The binder covers a stretch of beta strands and neighboring loops on a Helicobacter protein annotated as beta-D-galactosidase. This surface mixes nonpolar methionine, valine and isoleucine with polar and charged side chains.

Target sequence: MAVIGKLSSLQGLFSKTQELEDLYTYLKQVSDPKHPACQALLQRQASSMVKELTAGMRAIEIVYTPELGALETHREHIDFLLVVLGEEILHLADKTDLSAQEPYNLEKDQETYQHNSLCYQVPLHAGLLAILFPNDAHTTEAKKPGLIYKVVVKVPTSLIKFKL

The binder is a nanobody that starts as: QWQLVESGGGLVQAGGSLRLSCTASGFTFSKYPMGWYRQTAGNEREWVAFIFPDGSTVYADSVKGRFTISRDNAKNTVYLQMNSLKPEDTAVYYCATEELEGNNVYLYWGQGTPVTVSS

Co-folded model of the target and the binder:
Amino acid sequence: MAVIGKLSSLQGLFSKTQELEDLYTYLKQVSDPKHPACQALLQRQASSMVKELTAGMRAIEIVYTPELGALETHREHIDFLLVVLGEEILHLADKTDLSAQEPYNLEKDQETYQHNSLCYQVPLHAGLLAILFPNDAHTTEAKKPGLIYKVVVKVPTSLIKFKL
Amino acid sequence: QWQLVESGGGLVQAGGSLRLSCTASGFTFSKYPMGWYRQTAGNEREWVAFIFPDGSTVYADSVKGRFTISRDNAKNTVYLQMNSLKPEDTAVYYCATEELEGNNVYLYWGQGTPVTVSS
């Protein structure tokens, strides 16, 4: 079940372990306009870049204009998606409500699903975090013209001990 | 098939320089970011430097001011100029590119070129 809220409001979820506190620190820094990491991200043209974090976490720093496509899930990772600048629509469904499209790819840790009109649509803007678990099929599309600056941190499922 | 082939590794004394090259094939080189990672024995690969399609660059803090990444789109080649080398720079260096798919990315790697920096 996806968790969506302002990063600052979700801080309590990150206090359970040092690894999660380190993740929160990264997310705060990359989304703070006064921090060099955020300034560096906001200066990029359309691009993506992978940065290794601690404990097997990987950050994908993305600058793009997303188009609506297939929904995706990941079996071995939880996605922490944070919009830094811009607005996009998150499309969500439980994967059991969707028709499979591409079968599970072990190297990408990814399975895809056909989009349909029954998906939830959630507006995301700067400062909103979406935590997307293995059953949360998701994709995003641009809400407005222009570039969206965001990060997606892939967090190994073994690191997440909290329950809702 | 996307292929990346590194060259230019070797043995060099501390304070010396090396230039690594990576030739790419199987994709439209000018449209993709190119980068270098390195791996020491017993450790995970770490990113070193990236160059994006628009020519902008980013560097890991440990190599800033010493390494310069560049690309030649006409030759489908990315370079890493490594100056002021330290023993800590000893690693296998891998050329890499990324394919963004939705909110996920897949990394493509070369076979690596070893670099040894002796004291």

All structures and binding effects here are computed, not measured. Numbering runs sequentially along each chain, without an antibody scheme, and CDR1, CDR2 and CDR3 are the nanobody's binding loops. Residues belong to the binder unless marked as the target's. Each step edits the best design so far, called the parent sequence.

## Step 1: Gly102Thr + Val105Ile

In CDR3, Gly102 grazes target Tyr64 and Glu72, while Val105 rests on target Val50 and Ile60. Predicted affinity falls sharply, and the pair is dropped. No reliable bound structure emerges. Both edits add bulk, so either might crowd the loop.

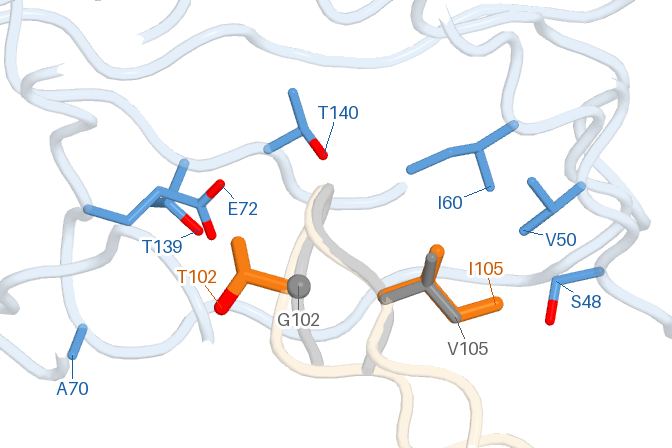
Gly102Thr + Val105Ile near target Val50, Ile60 and Glu72, with old side chains gray, new ones orange and target residues blue. Each close-up shows one of several predicted models, with close polar atoms joined by dashes; the text counts only contacts that most of the models share.

## Step 2: Val58Ile

Val58 in CDR2 lies against target Met49. Per the model, the edit probably impairs recognition, so valine stays. Isoleucine touches the same methionine, while hydrogen bonds rearrange around Asn103, Asn104 and Tyr106. The local contacts do not explain the loss.

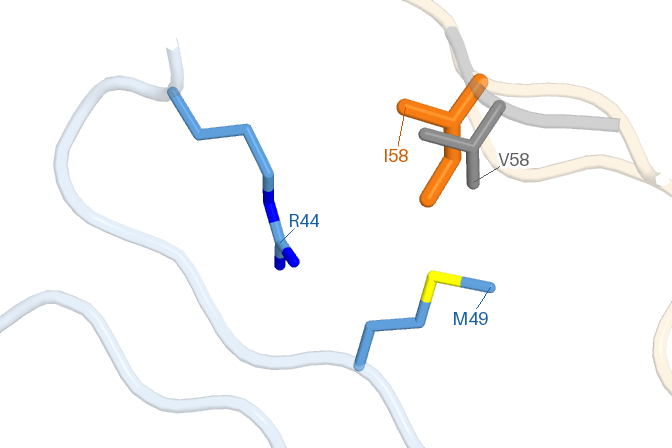
Val58Ile beside target Arg44 and Met49.

## Step 3: Glu98Gln

Glu98 in CDR3 hydrogen-bonds to target Ser48 and leans on target Met49. Predicted binding improves, and Gln98 joins the parent sequence. Glutamine keeps both partners and adds hydrogen bonds to the backbone of target Ser48 and Val50. Its neutral amide can donate hydrogen bonds, unlike a carboxylate, which probably suits this strand.

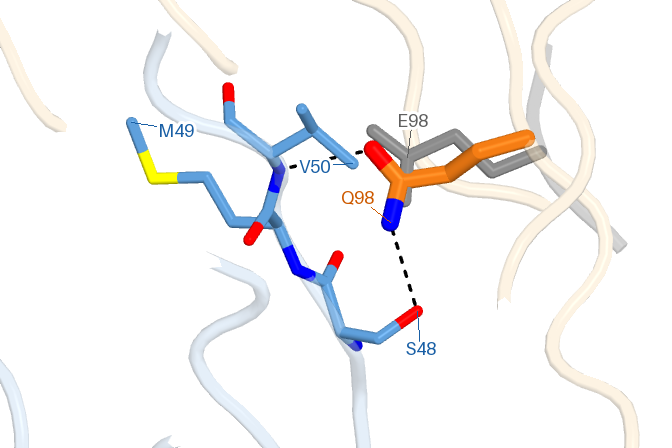
Glu98Gln with target Ser48, Met49 and Val50.

## Step 4: Phe52Tyr + Asn104His

Phe52 in CDR2 sits against target Arg44, Ser47 and Met49. Asn104 in CDR3 touches target His74 and hydrogen-bonds to target Gln110, Lys154 and the Lys108 backbone. The pair is computed to be strongly unfavorable and is discarded. The binder cannot be placed with confidence, and the effects of the edits cannot be separated here.

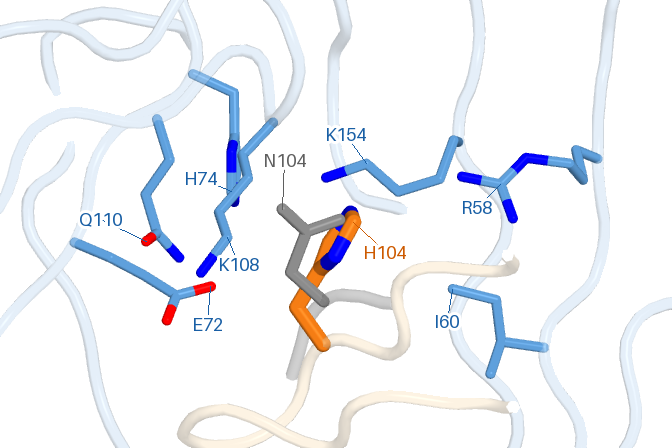
Asn104His among target His74, Lys108, Gln110 and Lys154.

## Step 5: Glu99Thr

Glu99 in CDR3 makes no lasting contact with the target. The modelled complex is likely much looser, so glutamate remains. There is no dependable structure to explain why, though Glu99 may help shape the loop.

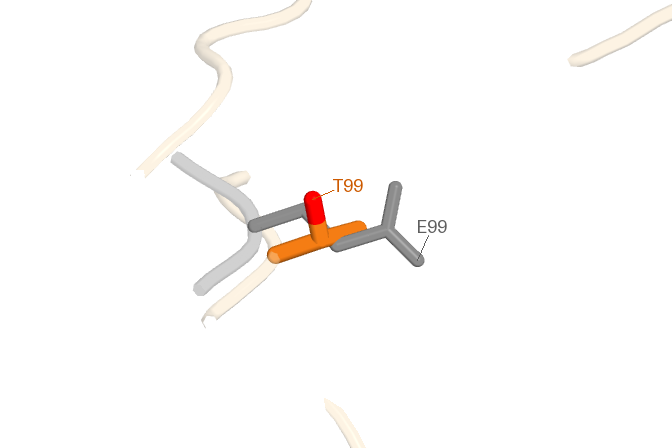
Glu99Thr, with no target residue close enough to draw.

## Step 6: Asn103Asp + Leu107Gly

In CDR3, Asn103 hydrogen-bonds to target Tyr64, Thr140 and Lys150, and through its backbone to target Glu72. Leu107 covers target Val50. Expected affinity is greatly diminished, and the parent sequence stands. The binding geometry becomes uncertain. A charge near target acids, lost nonpolar contact or a floppier backbone could each contribute.

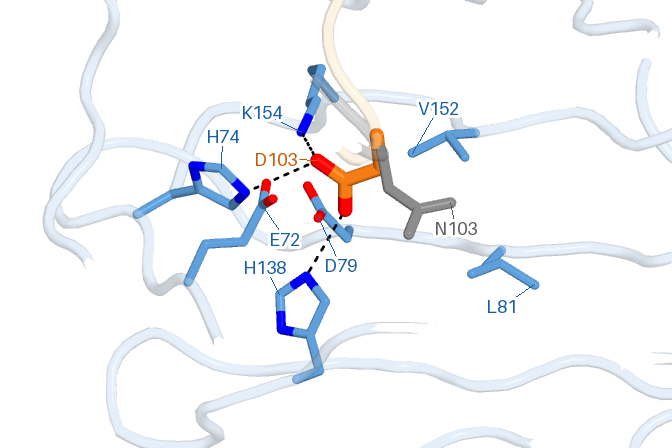
Asn103Asp near target Glu72, Asp79, His138 and Lys154.

## Step 7: Pro33Asp + Val105Ala

Pro33 in CDR1 only brushes target Ser48, and Val105 contacts target Val50 and Ile60. The model suggests that the pair enhances recognition, and both edits carry forward. Asp33 meets target Ser47 and hydrogen-bonds to the backbone of target Ser48. Ala105 keeps target Ile60, and Glu101 gains a hydrogen bond to target Gln110. The new polar contacts may help, but neither edit can be credited alone.

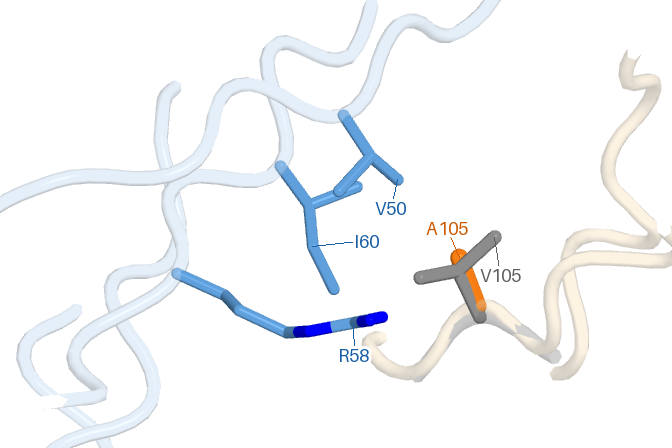
Val105Ala beside target Val50, Arg58 and Ile60.

## Step 8: Asn104His

Asn104 still links target His74, Lys108, Gln110 and Lys154. Predicted binding is heavily reduced, so asparagine stays. Histidine hydrogen-bonds to target Glu72, His74 and Lys154 but lets go of target Lys108 and Gln110. Neighboring Asn103 also loses its backbone hydrogen bonds, suggesting that the larger ring displaces the loop.

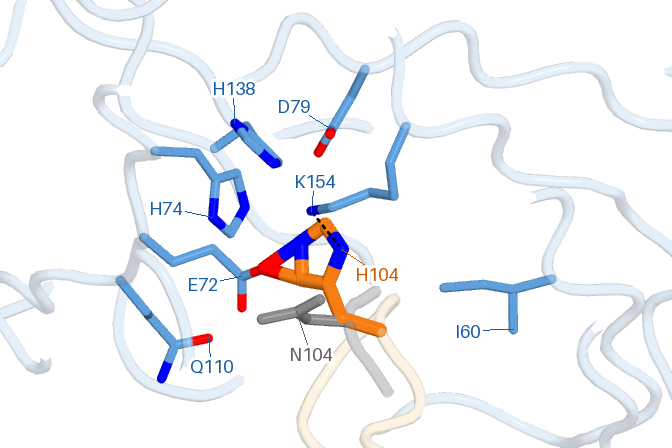
Asn104His with target Glu72, His74, Gln110 and Lys154.

## Step 9: Asp33His + Tyr106Lys

Asp33 contacts target Ser47 and Ser48, while Tyr106 in CDR3 lies along target Glu107 and Lys108, hydrogen-bonding to the glutamate. The prediction is strongly unfavorable, and neither edit is kept. No trustworthy complex appears. Histidine may fit poorly by the serines, or the new lysine may repel target Lys108.

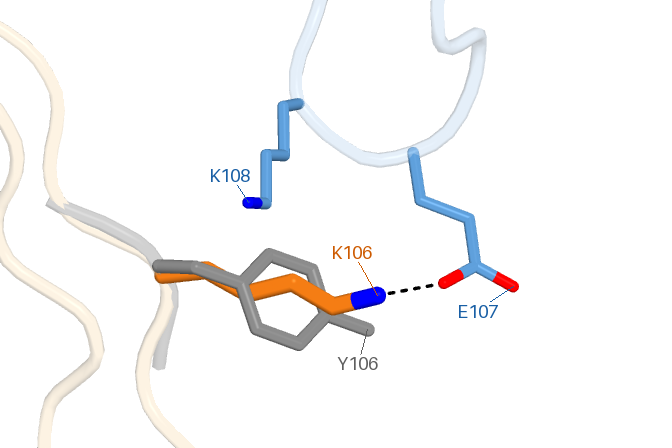
Tyr106Lys beside target Glu107 and Lys108.

## Step 10: Leu100Asn + Asn104Tyr

Leu100 in CDR3 nestles against target Ile62 and Tyr64, and Asn104 holds its polar network around target Gln110 and Lys154. The complex is predicted to be far looser, so the parent sequence is unchanged. Its arrangement is unresolved. Losing a nonpolar contact and forcing in a large ring are both plausible costs.

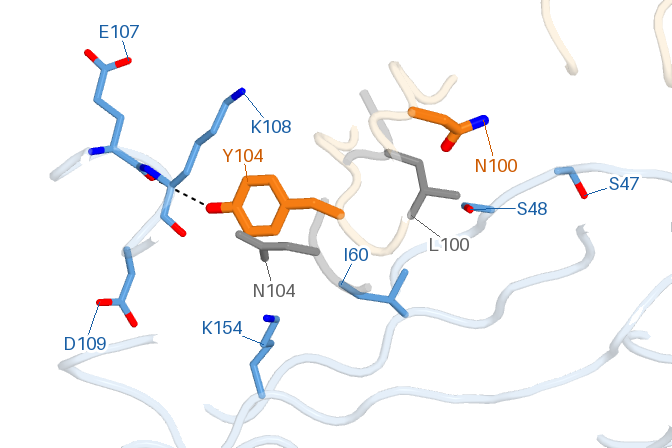
Leu100Asn + Asn104Tyr near target Ser48, Ile60, Lys108 and Lys154.

## Step 11: Phe52Asp

The ring of Phe52 spans target Arg44, Ser47 and Met49. Computed affinity drops steeply, and phenylalanine is retained. No convincing binding mode remains. This patch probably needs a broad nonpolar face more than a charge partner for its arginine.

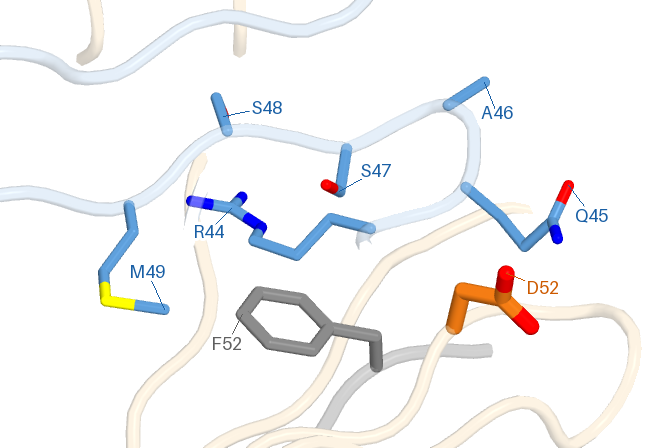
Phe52Asp with target Arg44, Ser47 and Met49.

## Step 12: Asn103Lys

Asn103 hydrogen-bonds to target Tyr64, Thr140 and Lys150, touches target Val152, and uses its backbone to hold target Glu72 and Lys154. Per the model, the edit probably impairs recognition severely, and it is dropped. Lysine forms salt bridges with target Glu72 and Asp79, but gives up the original hydrogen bonds and approaches the positive target Lys154. Those costs, with lost contacts at Asp33, Phe52 and Asp54, seem to outweigh the bridges.

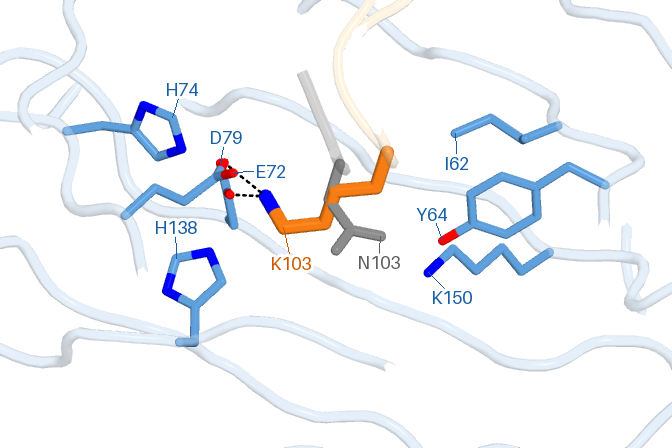
Asn103Lys among target Tyr64, Glu72, Asp79 and His138.

## Step 13: Asp33Asn + Asn103Asp

Asp33 sits by target Ser47 and Ser48, and the Asn103 amide reaches target Tyr64, Thr140 and Lys150. Predicted binding is reduced, and the pair is set aside. Asn33 keeps the bond to target Ser48 but leaves target Ser47. Asp103 trades the amide's partners for target His138 and a salt bridge to target Lys154. It also lies near the acidic target Glu72 and Asp79, so this mixed pocket may resist either charge.

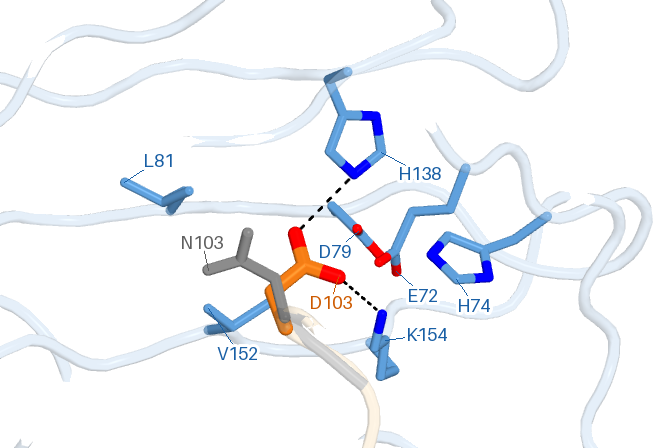
Asn103Asp with target Glu72, Asp79, His138 and Lys154.

## Step 14: Asp33Ser + Asn104His

Asp33 bonds to the backbone of target Ser48, and Asn104 to target Lys108, Gln110 and Lys154. The pair is modelled as unfavorable and is not kept. Ser33 only skims the target, while His104 holds just target Lys108. Lost hydrogen bonds probably matter, though the contacts do not explain why the penalty is milder than for Asn104His alone.

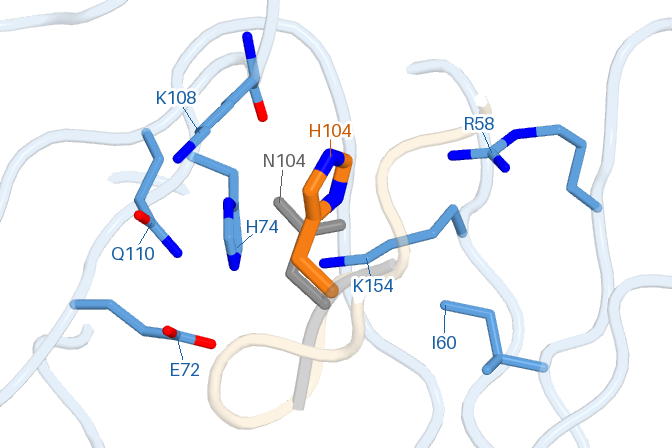
Asn104His near target His74, Lys108, Gln110 and Lys154.

## Step 15: Gln98Trp

In this parent sequence, Gln98 hydrogen-bonds to the side chain and backbone of target Ser48. The computed complex is likely much tighter, and Trp98 is adopted. Tryptophan still bonds to that serine and spreads across target Ser48, Met49 and Val50. Phe50 gains contact with target Val50 and Lys51, and Ser56 bonds to target Arg44, although Trp47, Asp54 and Leu100 lose contacts. Like glutamine, tryptophan is a neutral hydrogen-bond donor, and its broad ring probably buries more of the strand.

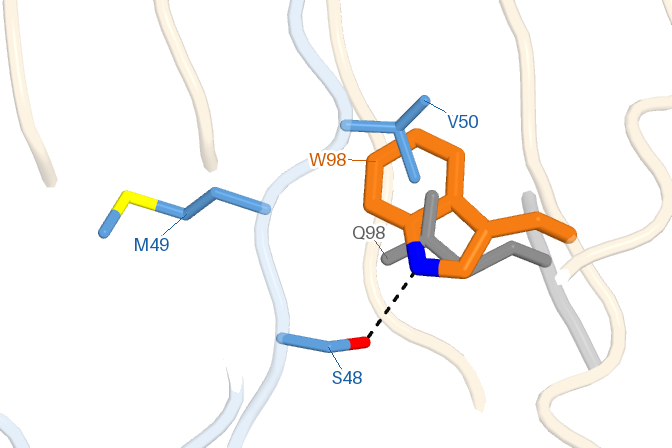
Gln98Trp with target Ser48, Met49 and Val50.

## What this target wants

The best design carries Pro33Asp + Glu98Trp + Val105Ala. It has a confidently modelled interface and is predicted to bind far better than the starting nanobody.

Final sequence: QWQLVESGGGLVQAGGSLRLSCTASGFTFSKYDMGWYRQTAGNEREWVAFIFPDGSTVYADSVKGRFTISRDNAKNTVYLQMNSLKPEDTAVYYCATWELEGNNAYLYWGQGTPVTVSS

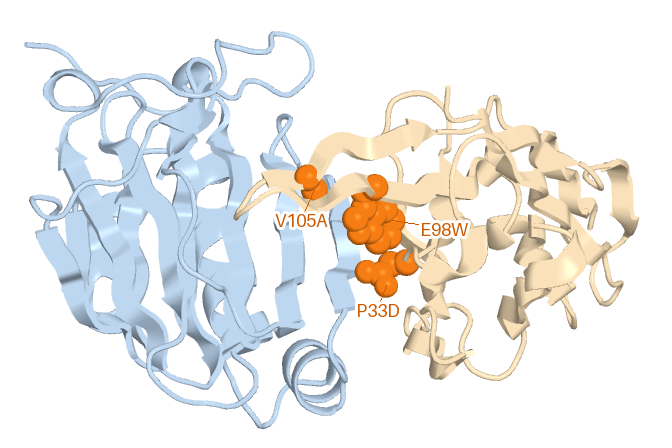
The final complex, with the target pale blue, the binder pale orange and side chains that differ from the start as orange spheres.

The predictions favor aromatic cover over the target strand from Ser47 to Lys51. That means a large, neutral hydrogen-bond donor at binder position 98 and phenylalanine at 52, supported by Trp47, Phe50 and Val58. Aspartate at 33 and a small alanine at 105 are favored as a pair.

At the charged pocket around target Glu72, Asp79 and Lys154, the predictions favor compact, neutral asparagines at binder positions 103 and 104. They argue against a charge at 103, a ring at 104 or aspartate at 52, and against assuming that Glu99 is free to change because it lacks a steady contact. New salt bridges or hydrogen bonds appear to be a poor trade here when they break the loop's existing network.